This nanobody has to solve a two-part problem on its target, a phage protein from Bacillaceae. The site offers a greasy strand surface, with F17, V18, F19 and M20 in a row and L64 close by. Around that surface sit acids: E8 on a strand, E25 and E29 on helices, and E66 in a loop. A good binder must bury nonpolar side chains on the first part and answer the negative charge of the second, without putting either kind of chemistry in the wrong place. The structures and binding effects described here are all computed estimates, and only experiments could confirm them. Residues are numbered sequentially along each chain.

Target sequence: MGGRPQKEWAIYKGDQFVFMGTTNECAKELGVHPDTIRFYSTPIYKKRLEKRGNLDNSTVVVDLGEVQEND

Starting nanobody: QVQLQESGGGLVQAGGSLRLSCAASERTFSRYITGWFRQAPGREREFLAQISRTGRITYYAESVKDRTTISRDNAKNTVYLEMNNLNADDTGIYFCAAARRGSRASEASYNYWGQGTQVTVSS

Predicted complex (target, then binder):
Amino acid sequence: MGGRPQKEWAIYKGDQFVFMGTTNECAKELGVHPDTIRFYSTPIYKKRLEKRGNLDNSTVVVDLGEVQEND
Amino acid sequence: QVQLQESGGGLVQAGGSLRLSCAASERTFSRYITGWFRQAPGREREFLAQISRTGRITYYAESVKDRTTISRDNAKNTVYLEMNNLNADDTGIYFCAAARRGSRASEASYNYWGQGTQVTVSS
């Protein structure tokens, strides 16, 4: 029954900070699946944003490392 | 549930520096995002800085980011705030706060609060 360790993330819209939390907390905050949070942190997603030139209005997620799950 | 106590306040000369400490009552303090706020007389409480549970990431209010550092020592259940180049506008009550869940870097994100420590900046 153990849950896997969750990473902490910082969510930015462009260069503006929006939210800091675990994968599940960020998913709930943005109204998305946790896998979407993980995808937002990938280089391939970030390269797609740069190619389109729309970084100012795009969601970017920075990986903060792993933490223990909260209750 | 978690009890927070700020220390390190007092009278500081303009141009000087301040180091505040926030000590927690529980060894699980490392499971909380922790932030610092302050409230000047007649003003709303304002966010200054927050630090992730592991201490790896910090976020600062734009108005203070160039002269402020938040840090934590989870082995000591303590979070610190350093602020340099103080001026009269920095006078106020400084609060430590802990968020059980994620944080928008806003007062509403924080569930547990210390009683605050007074900082007074003189010329």

In the starting model, the binder's CDR1 and CDR2 cover much of the greasy surface: I33 and S52 rest on M20, I57 on L64, and Y59 on F17. R53, also in CDR2, pairs with the acids E8 and E25. CDR3 adds R104, which forms a salt bridge with E29, and S103, whose backbone hydrogen-bonds to the backbone of M20. This design is the first parent, and each variant is compared with the parent of its moment.

The first variant combines S52D in CDR2 with R101V in CDR3. Predicted affinity decreases sharply, and the parent stays. S52 sits against the target's M20 and R101 against E25, but the variant's model gives no trustworthy pose, so its new contacts can't be read. One plausible reason is charge: the pair adds an acid and removes a base at a site rich in acids. The two effects can't be separated here.

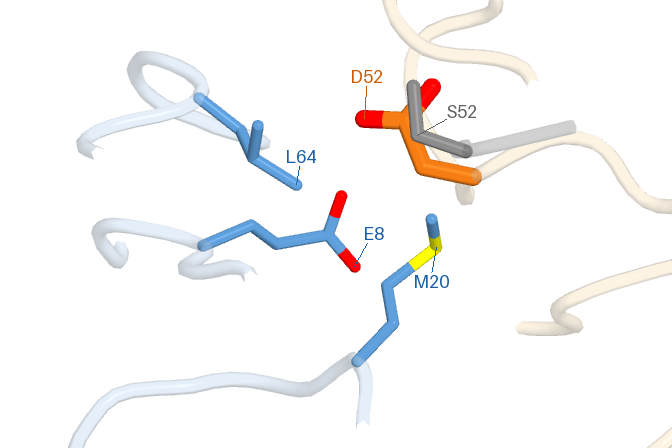
Close-up of S52D, with the old side chain in gray, the new one in orange and target residues E8, M20 and L64 in blue. Only one of the repeated predictions is pictured each time, with dashes for its possible hydrogen bonds; some don't hold up in repeat predictions, and the text doesn't count them.

Next come T54S in CDR2 and R104I in CDR3. The variant ranks level with the parent, which is kept. S54 hydrogen-bonds to E8 through both its backbone and its side chain, where T54 made only slight contact. I104 still rests on F19 but can't form the salt bridge R104 makes with E29. Perhaps the gain at E8 offsets the lost charge pair, though the net result can't show this.

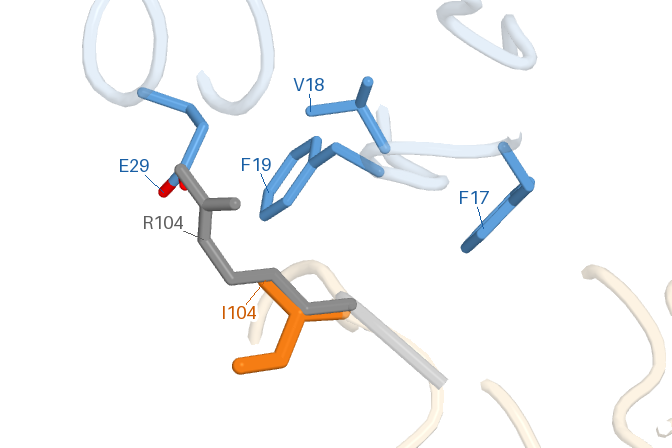
Close-up of R104I near target residues F17, V18, F19 and E29.

R53I then changes a single CDR2 residue. It is predicted to diminish binding severely, so the parent stands. R53 does several jobs: its backbone hydrogen-bonds to E8, its side chain forms salt bridges with E8 and E25, and it also lies against V67. Isoleucine is nonpolar and can't pair with either acid, which probably accounts for much of the drop. No reliable pose is available to show what else changes.

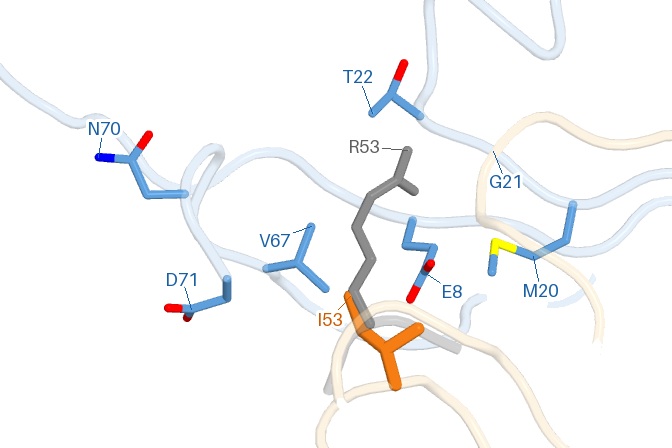
Close-up of R53I near target residues E8, M20, G21, T22, V67, N70 and D71.

S103D and R104T change neighboring CDR3 residues together. The variant ranks far lower than the parent, which remains. In the parent, S103 pairs backbone to backbone with M20, while R104 touches F19 and bridges to E29. The variant has no dependable pose. D103 would bring a negative charge to a greasy stretch of the target, a likely mismatch, but the pair doesn't reveal how much each edit matters.

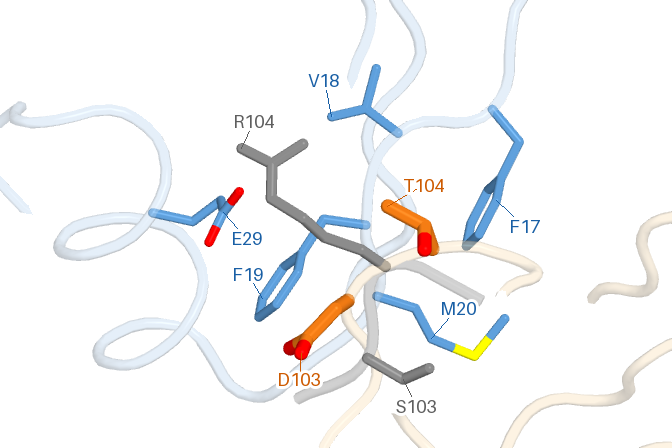
Close-up of S103D and R104T near target residues F17, V18, F19, M20 and E29.

S52E in CDR2 is joined by A105S in CDR3. Predicted affinity decreases by a large margin, and the parent is unchanged. S52 had rested on M20 and A105 on F17; where their replacements settle is not modelled with confidence. Glutamate is larger than serine and negatively charged, so repulsion from nearby E8 is a reasonable suspicion, though A105S may contribute as well.

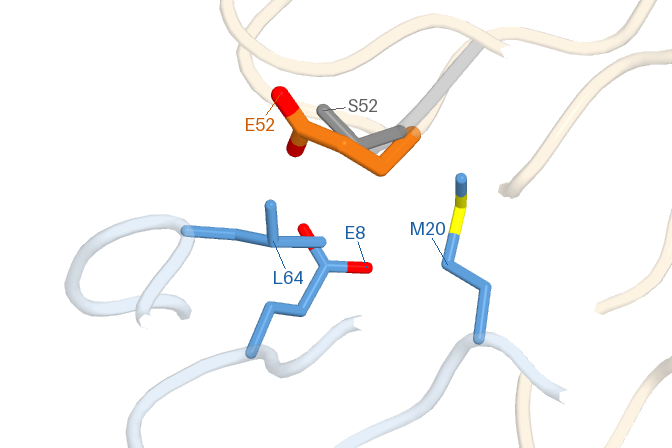
Close-up of S52E laid onto the earlier design's pose, near target residues E8, M20 and L64.

Y59F removes one hydroxyl from a CDR2 side chain. Predicted affinity holds steady, and the parent is retained. Y59 lies against the target's F17, and F59 does the same. The aromatic ring seems to be what counts here, with the hydroxyl adding little.

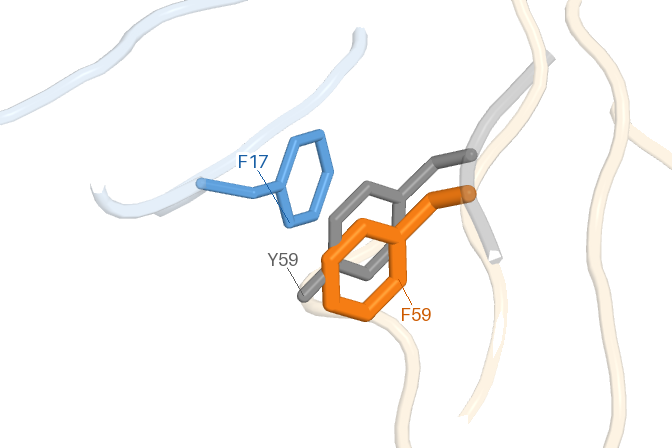
Close-up of Y59F near target residue F17.

G102R replaces the smallest residue in CDR3 with one of the largest. The variant ranks far below the parent, which stays in place. The backbone of G102 hydrogen-bonds to E25, and no confident pose shows whether R102 can do likewise. A positive charge might have been expected to suit E25, so the added bulk is the likelier problem.

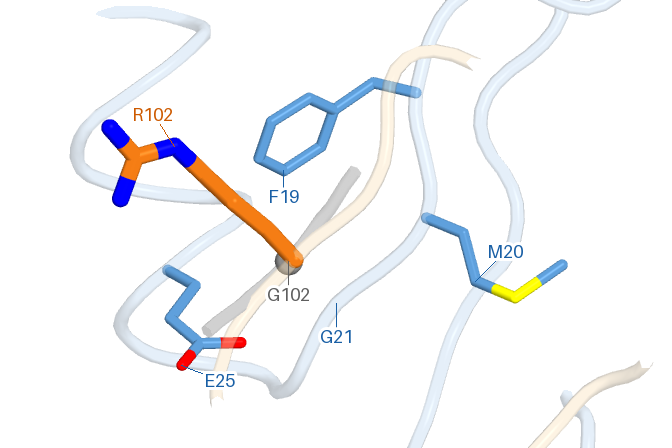
Close-up of G102R near target residues F19, M20, G21 and E25.

S52K and S103F enlarge two serines, one in CDR2 and one in CDR3. Together they are predicted to diminish binding greatly, and the parent is kept. Both serines meet M20, S52 by side-chain packing and S103 through its backbone. Without a trustworthy pose, the new contacts are unknown. Two much larger side chains may simply not fit around M20, but the blame can't be divided between them.

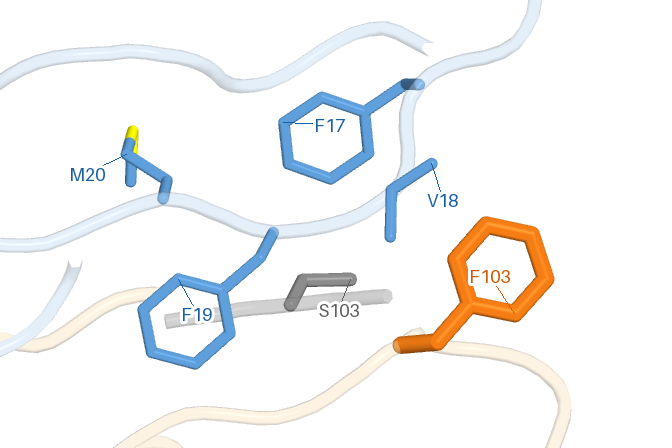
Close-up of S103F near target residues F17, V18, F19 and M20.

S103A trims the hydroxyl from that CDR3 serine. Predicted affinity increases, and A103 is carried forward in a new parent. The backbone pairing with M20 survives, while R104 loses its packing on F19 and A105 its packing on F17. The contact list therefore doesn't explain the gain. A nonpolar methyl group may be more at ease than a hydroxyl beside this greasy surface.

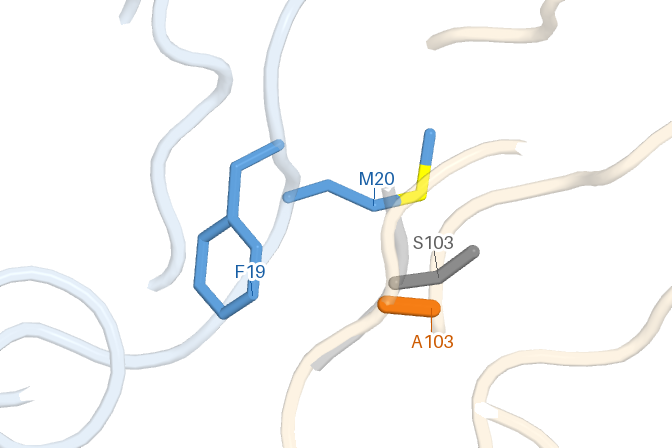
Close-up of S103A near target residues F19 and M20.

R53K tests one positive charge against another in CDR2. Predicted affinity decreases, though less drastically than with R53I, and the parent stays. K53 keeps the backbone hydrogen bond to E8 and the salt bridge to E25, but it loses the salt bridge to E8 and the packing on V67. Binder residue Q50 now touches F17, which does not appear to compensate. Charge alone seems insufficient; arginine's larger head group probably serves two acids better.

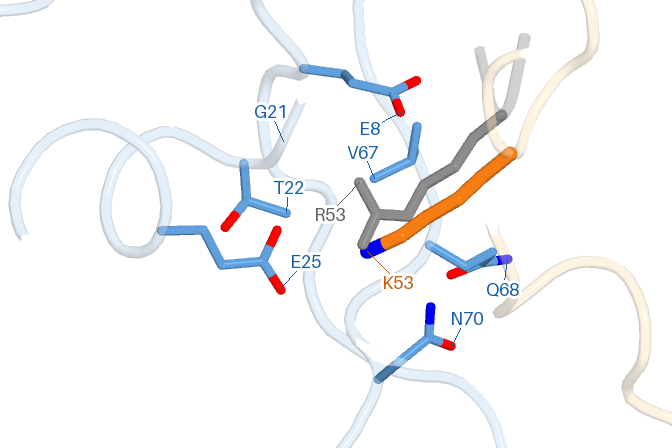
Close-up of R53K near target residues E8, G21, T22, E25, V67, Q68 and N70.

S52D now appears on its own. It ranks lower than the parent, which is retained. This time the pose can be read: D52 touches E8, M20 and L64, so it makes more contacts than S52, which rests only on M20. But it also sets its negative charge close to that of E8, and repulsion is the natural inference. Nearby, R56 gives up its packing on L64 for a hydrogen bond to that residue's backbone, and T54 loses its own hydrogen bond there.

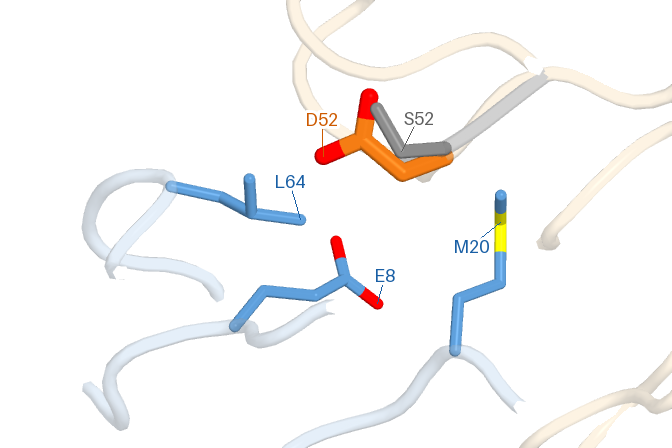
Close-up of S52D near target residues E8, M20 and L64.

R56L in CDR2 is paired with G102P in CDR3. Predicted affinity decreases sharply, and the parent stands. R56 packs on L64, and the backbone of G102 hydrogen-bonds to E25. No reliable pose exists for the variant. Proline is rigid and has no backbone N–H, so it may disturb the CDR3 loop, but R56L remains a possible contributor.

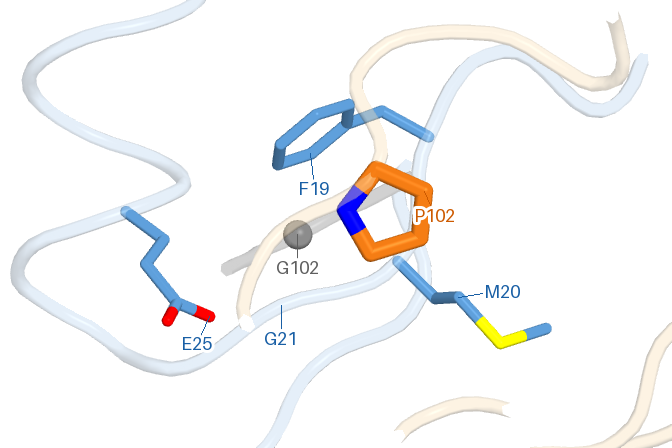
Close-up of G102P laid onto the earlier design's pose, near target residues F19, M20, G21 and E25.

R104S shortens a CDR3 side chain and removes its charge. The variant ranks about even with the parent, so nothing is carried forward. R104's salt bridge with E29 disappears, and S104 only grazes V18 and F19, while Q50 gains contact with F17. The bridge to E29 may therefore add little to predicted affinity, perhaps because its benefit is offset by the cost of stripping water from the charges.

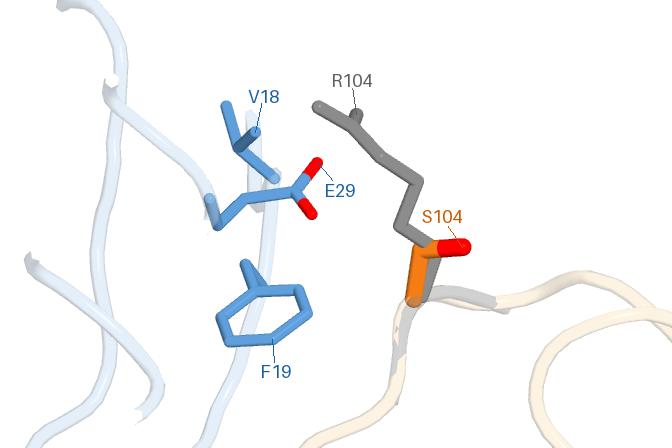
Close-up of R104S near target residues V18, F19 and E29.

S52M and Y59R alter two CDR2 positions. The pair is predicted to diminish binding severely, and the parent remains. S52 had packed on M20 and Y59 on F17. The new pose is too uncertain to interpret, but R59 replaces an aromatic ring with a flexible charged chain, probably a poorer partner for F17. Whether M52 also does harm is unresolved.

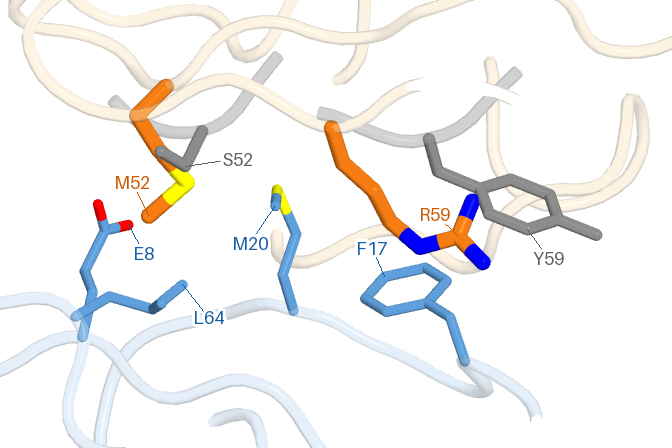
Close-up of S52M and Y59R near target residues E8, F17, M20 and L64.

S52K returns, now with I57E, also in CDR2. Predicted affinity decreases by a wide margin, leaving the parent as it was. I57 packs on L64, a nonpolar match that glutamate would replace with a negative charge. That is a sensible suspect, but the variant lacks a dependable pose and K52 changes at the same time.

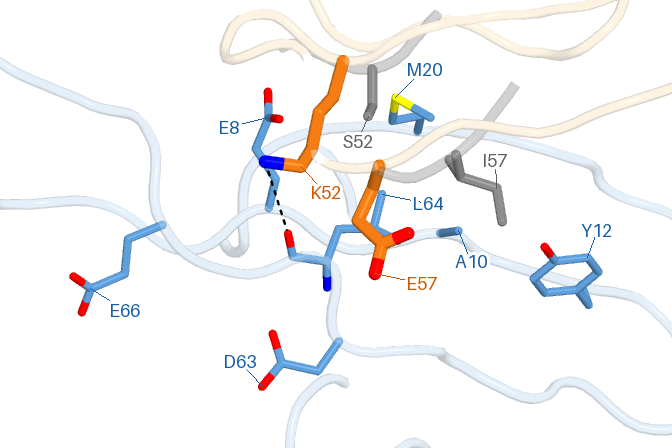
Close-up of S52K and I57E near target residues E8, A10, Y12, M20, D63, L64 and E66.

I57L in CDR2 accompanies S106N in CDR3. This variant ranks higher, and both edits enter the new parent. L57 reaches F17 and M20 as well as L64, whereas I57 touched only L64. T54 also gains a backbone hydrogen bond to E8. Residue 106 has no steady target contact before or after, so the broader nonpolar contact of L57 is the more visible explanation, although S106N isn't tested separately.

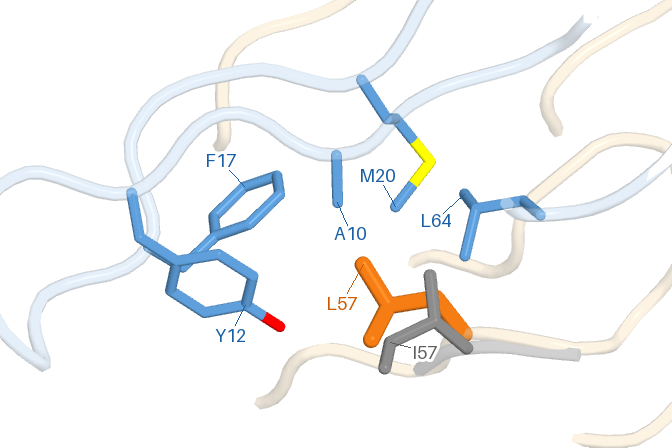
Close-up of I57L near target residues A10, Y12, F17, M20 and L64.

T34M in CDR1 is combined with T58A in CDR2. The pair is predicted to boost binding, and both edits are kept in the parent. Neither position steadily touches the target, before or after. T54 gains packing on V67, but R31 loses its contacts with Q68 and N70. These changes don't explain the improvement; an effect within the nanobody itself is possible but not shown.

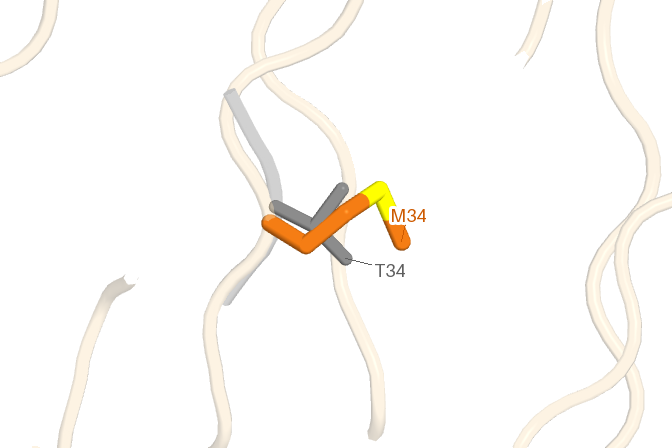
Close-up of T34M, with no target residue near enough to be drawn.

S52F and T54R both add bulk to CDR2. Predicted affinity decreases sharply, and the parent stays. F52 spreads over E8, A10, M20 and L64, yet L57 loses its contacts with F17 and M20. R54 gives up T54's hydrogen bonds to E8 and instead hydrogen-bonds to the backbone of E66. The larger side chains seem to displace good contacts as they make new ones, with the two edits' shares unknown.

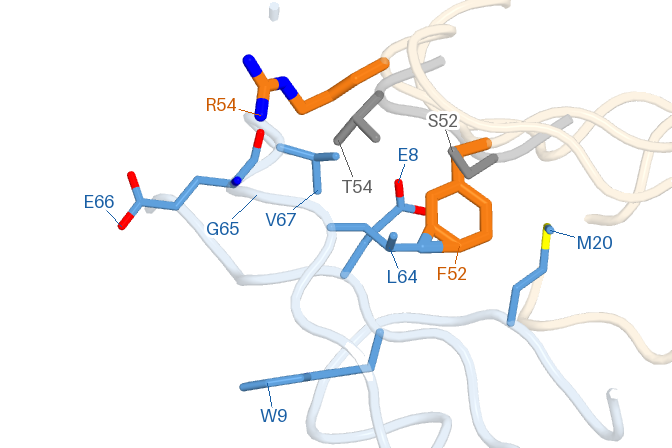
Close-up of S52F and T54R near target residues E8, W9, M20, L64, G65, E66 and V67.

T54R is then combined with A103Y in CDR3. The variant ranks far lower, and the parent is unchanged. Y103 keeps the backbone pairing with M20, and R31 and R100 gain hydrogen bonds in the Q68–N70 loop. Against that, R54 again lacks T54's bonds to E8, and L57 loses F17. Extra polar contacts evidently don't rescue the prediction, and crowding is a plausible cause.

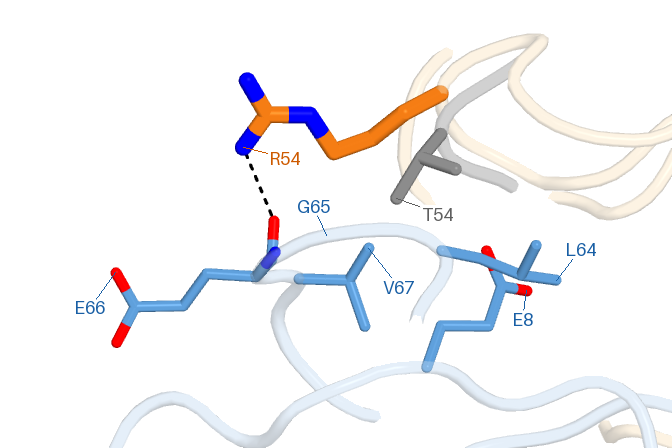
Close-up of T54R near target residues E8, L64, G65, E66 and V67.

The best design overall is therefore the parent carrying T34M, I57L, T58A, S103A and S106N. It is predicted to bind far better than the starting nanobody, with a confidently modelled interface.

Final nanobody: QVQLQESGGGLVQAGGSLRLSCAASERTFSRYIMGWFRQAPGREREFLAQISRTGRLAYYAESVKDRTTISRDNAKNTVYLEMNNLNADDTGIYFCAAARRGARANEASYNYWGQGTQVTVSS

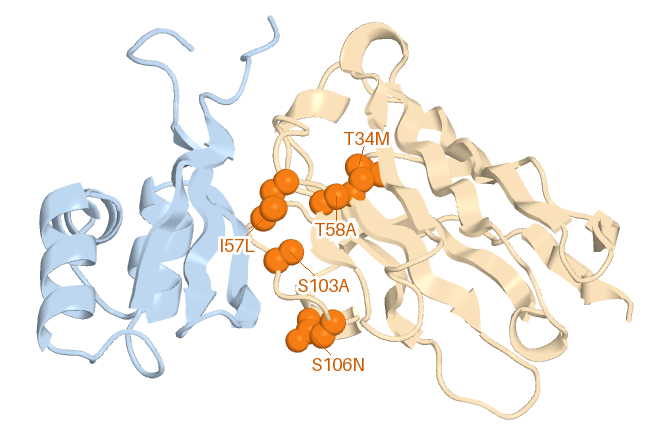
The whole final complex, with the target in pale blue, the binder in pale orange and the side chains that differ from the start as orange spheres.

What the predictions favor is a nonpolar center with well-placed positive charge at its edge. At position 57, leucine covers F17, M20 and L64, though its gain came alongside S106N. Position 59 wants an aromatic ring against F17, and tyrosine and phenylalanine serve equally. I33, never varied, adds nonpolar contact with M20. Position 53 calls for arginine specifically, since lysine is predicted to be worse and isoleucine much worse.

Other positions favor restraint. Serine is the best residue tried at 52: aspartate lowers the ranking on its own, and glutamate, lysine, methionine and phenylalanine appear only in pairs that fall. Small hydroxyl residues suit 54, where they can hydrogen-bond to E8; arginine there fails twice, each time with a partner edit. Glycine looks important at 102, and alanine is preferred to serine at 103, where larger or charged replacements occur only in losing pairs. Position 104 is more forgiving, as serine alone matches arginine despite losing the bridge to E29. The gain from T34M and T58A, away from the interface, remains unexplained. Above all, the predictions advise against placing acids beside E8 or crowding the close contacts around M20 and E25.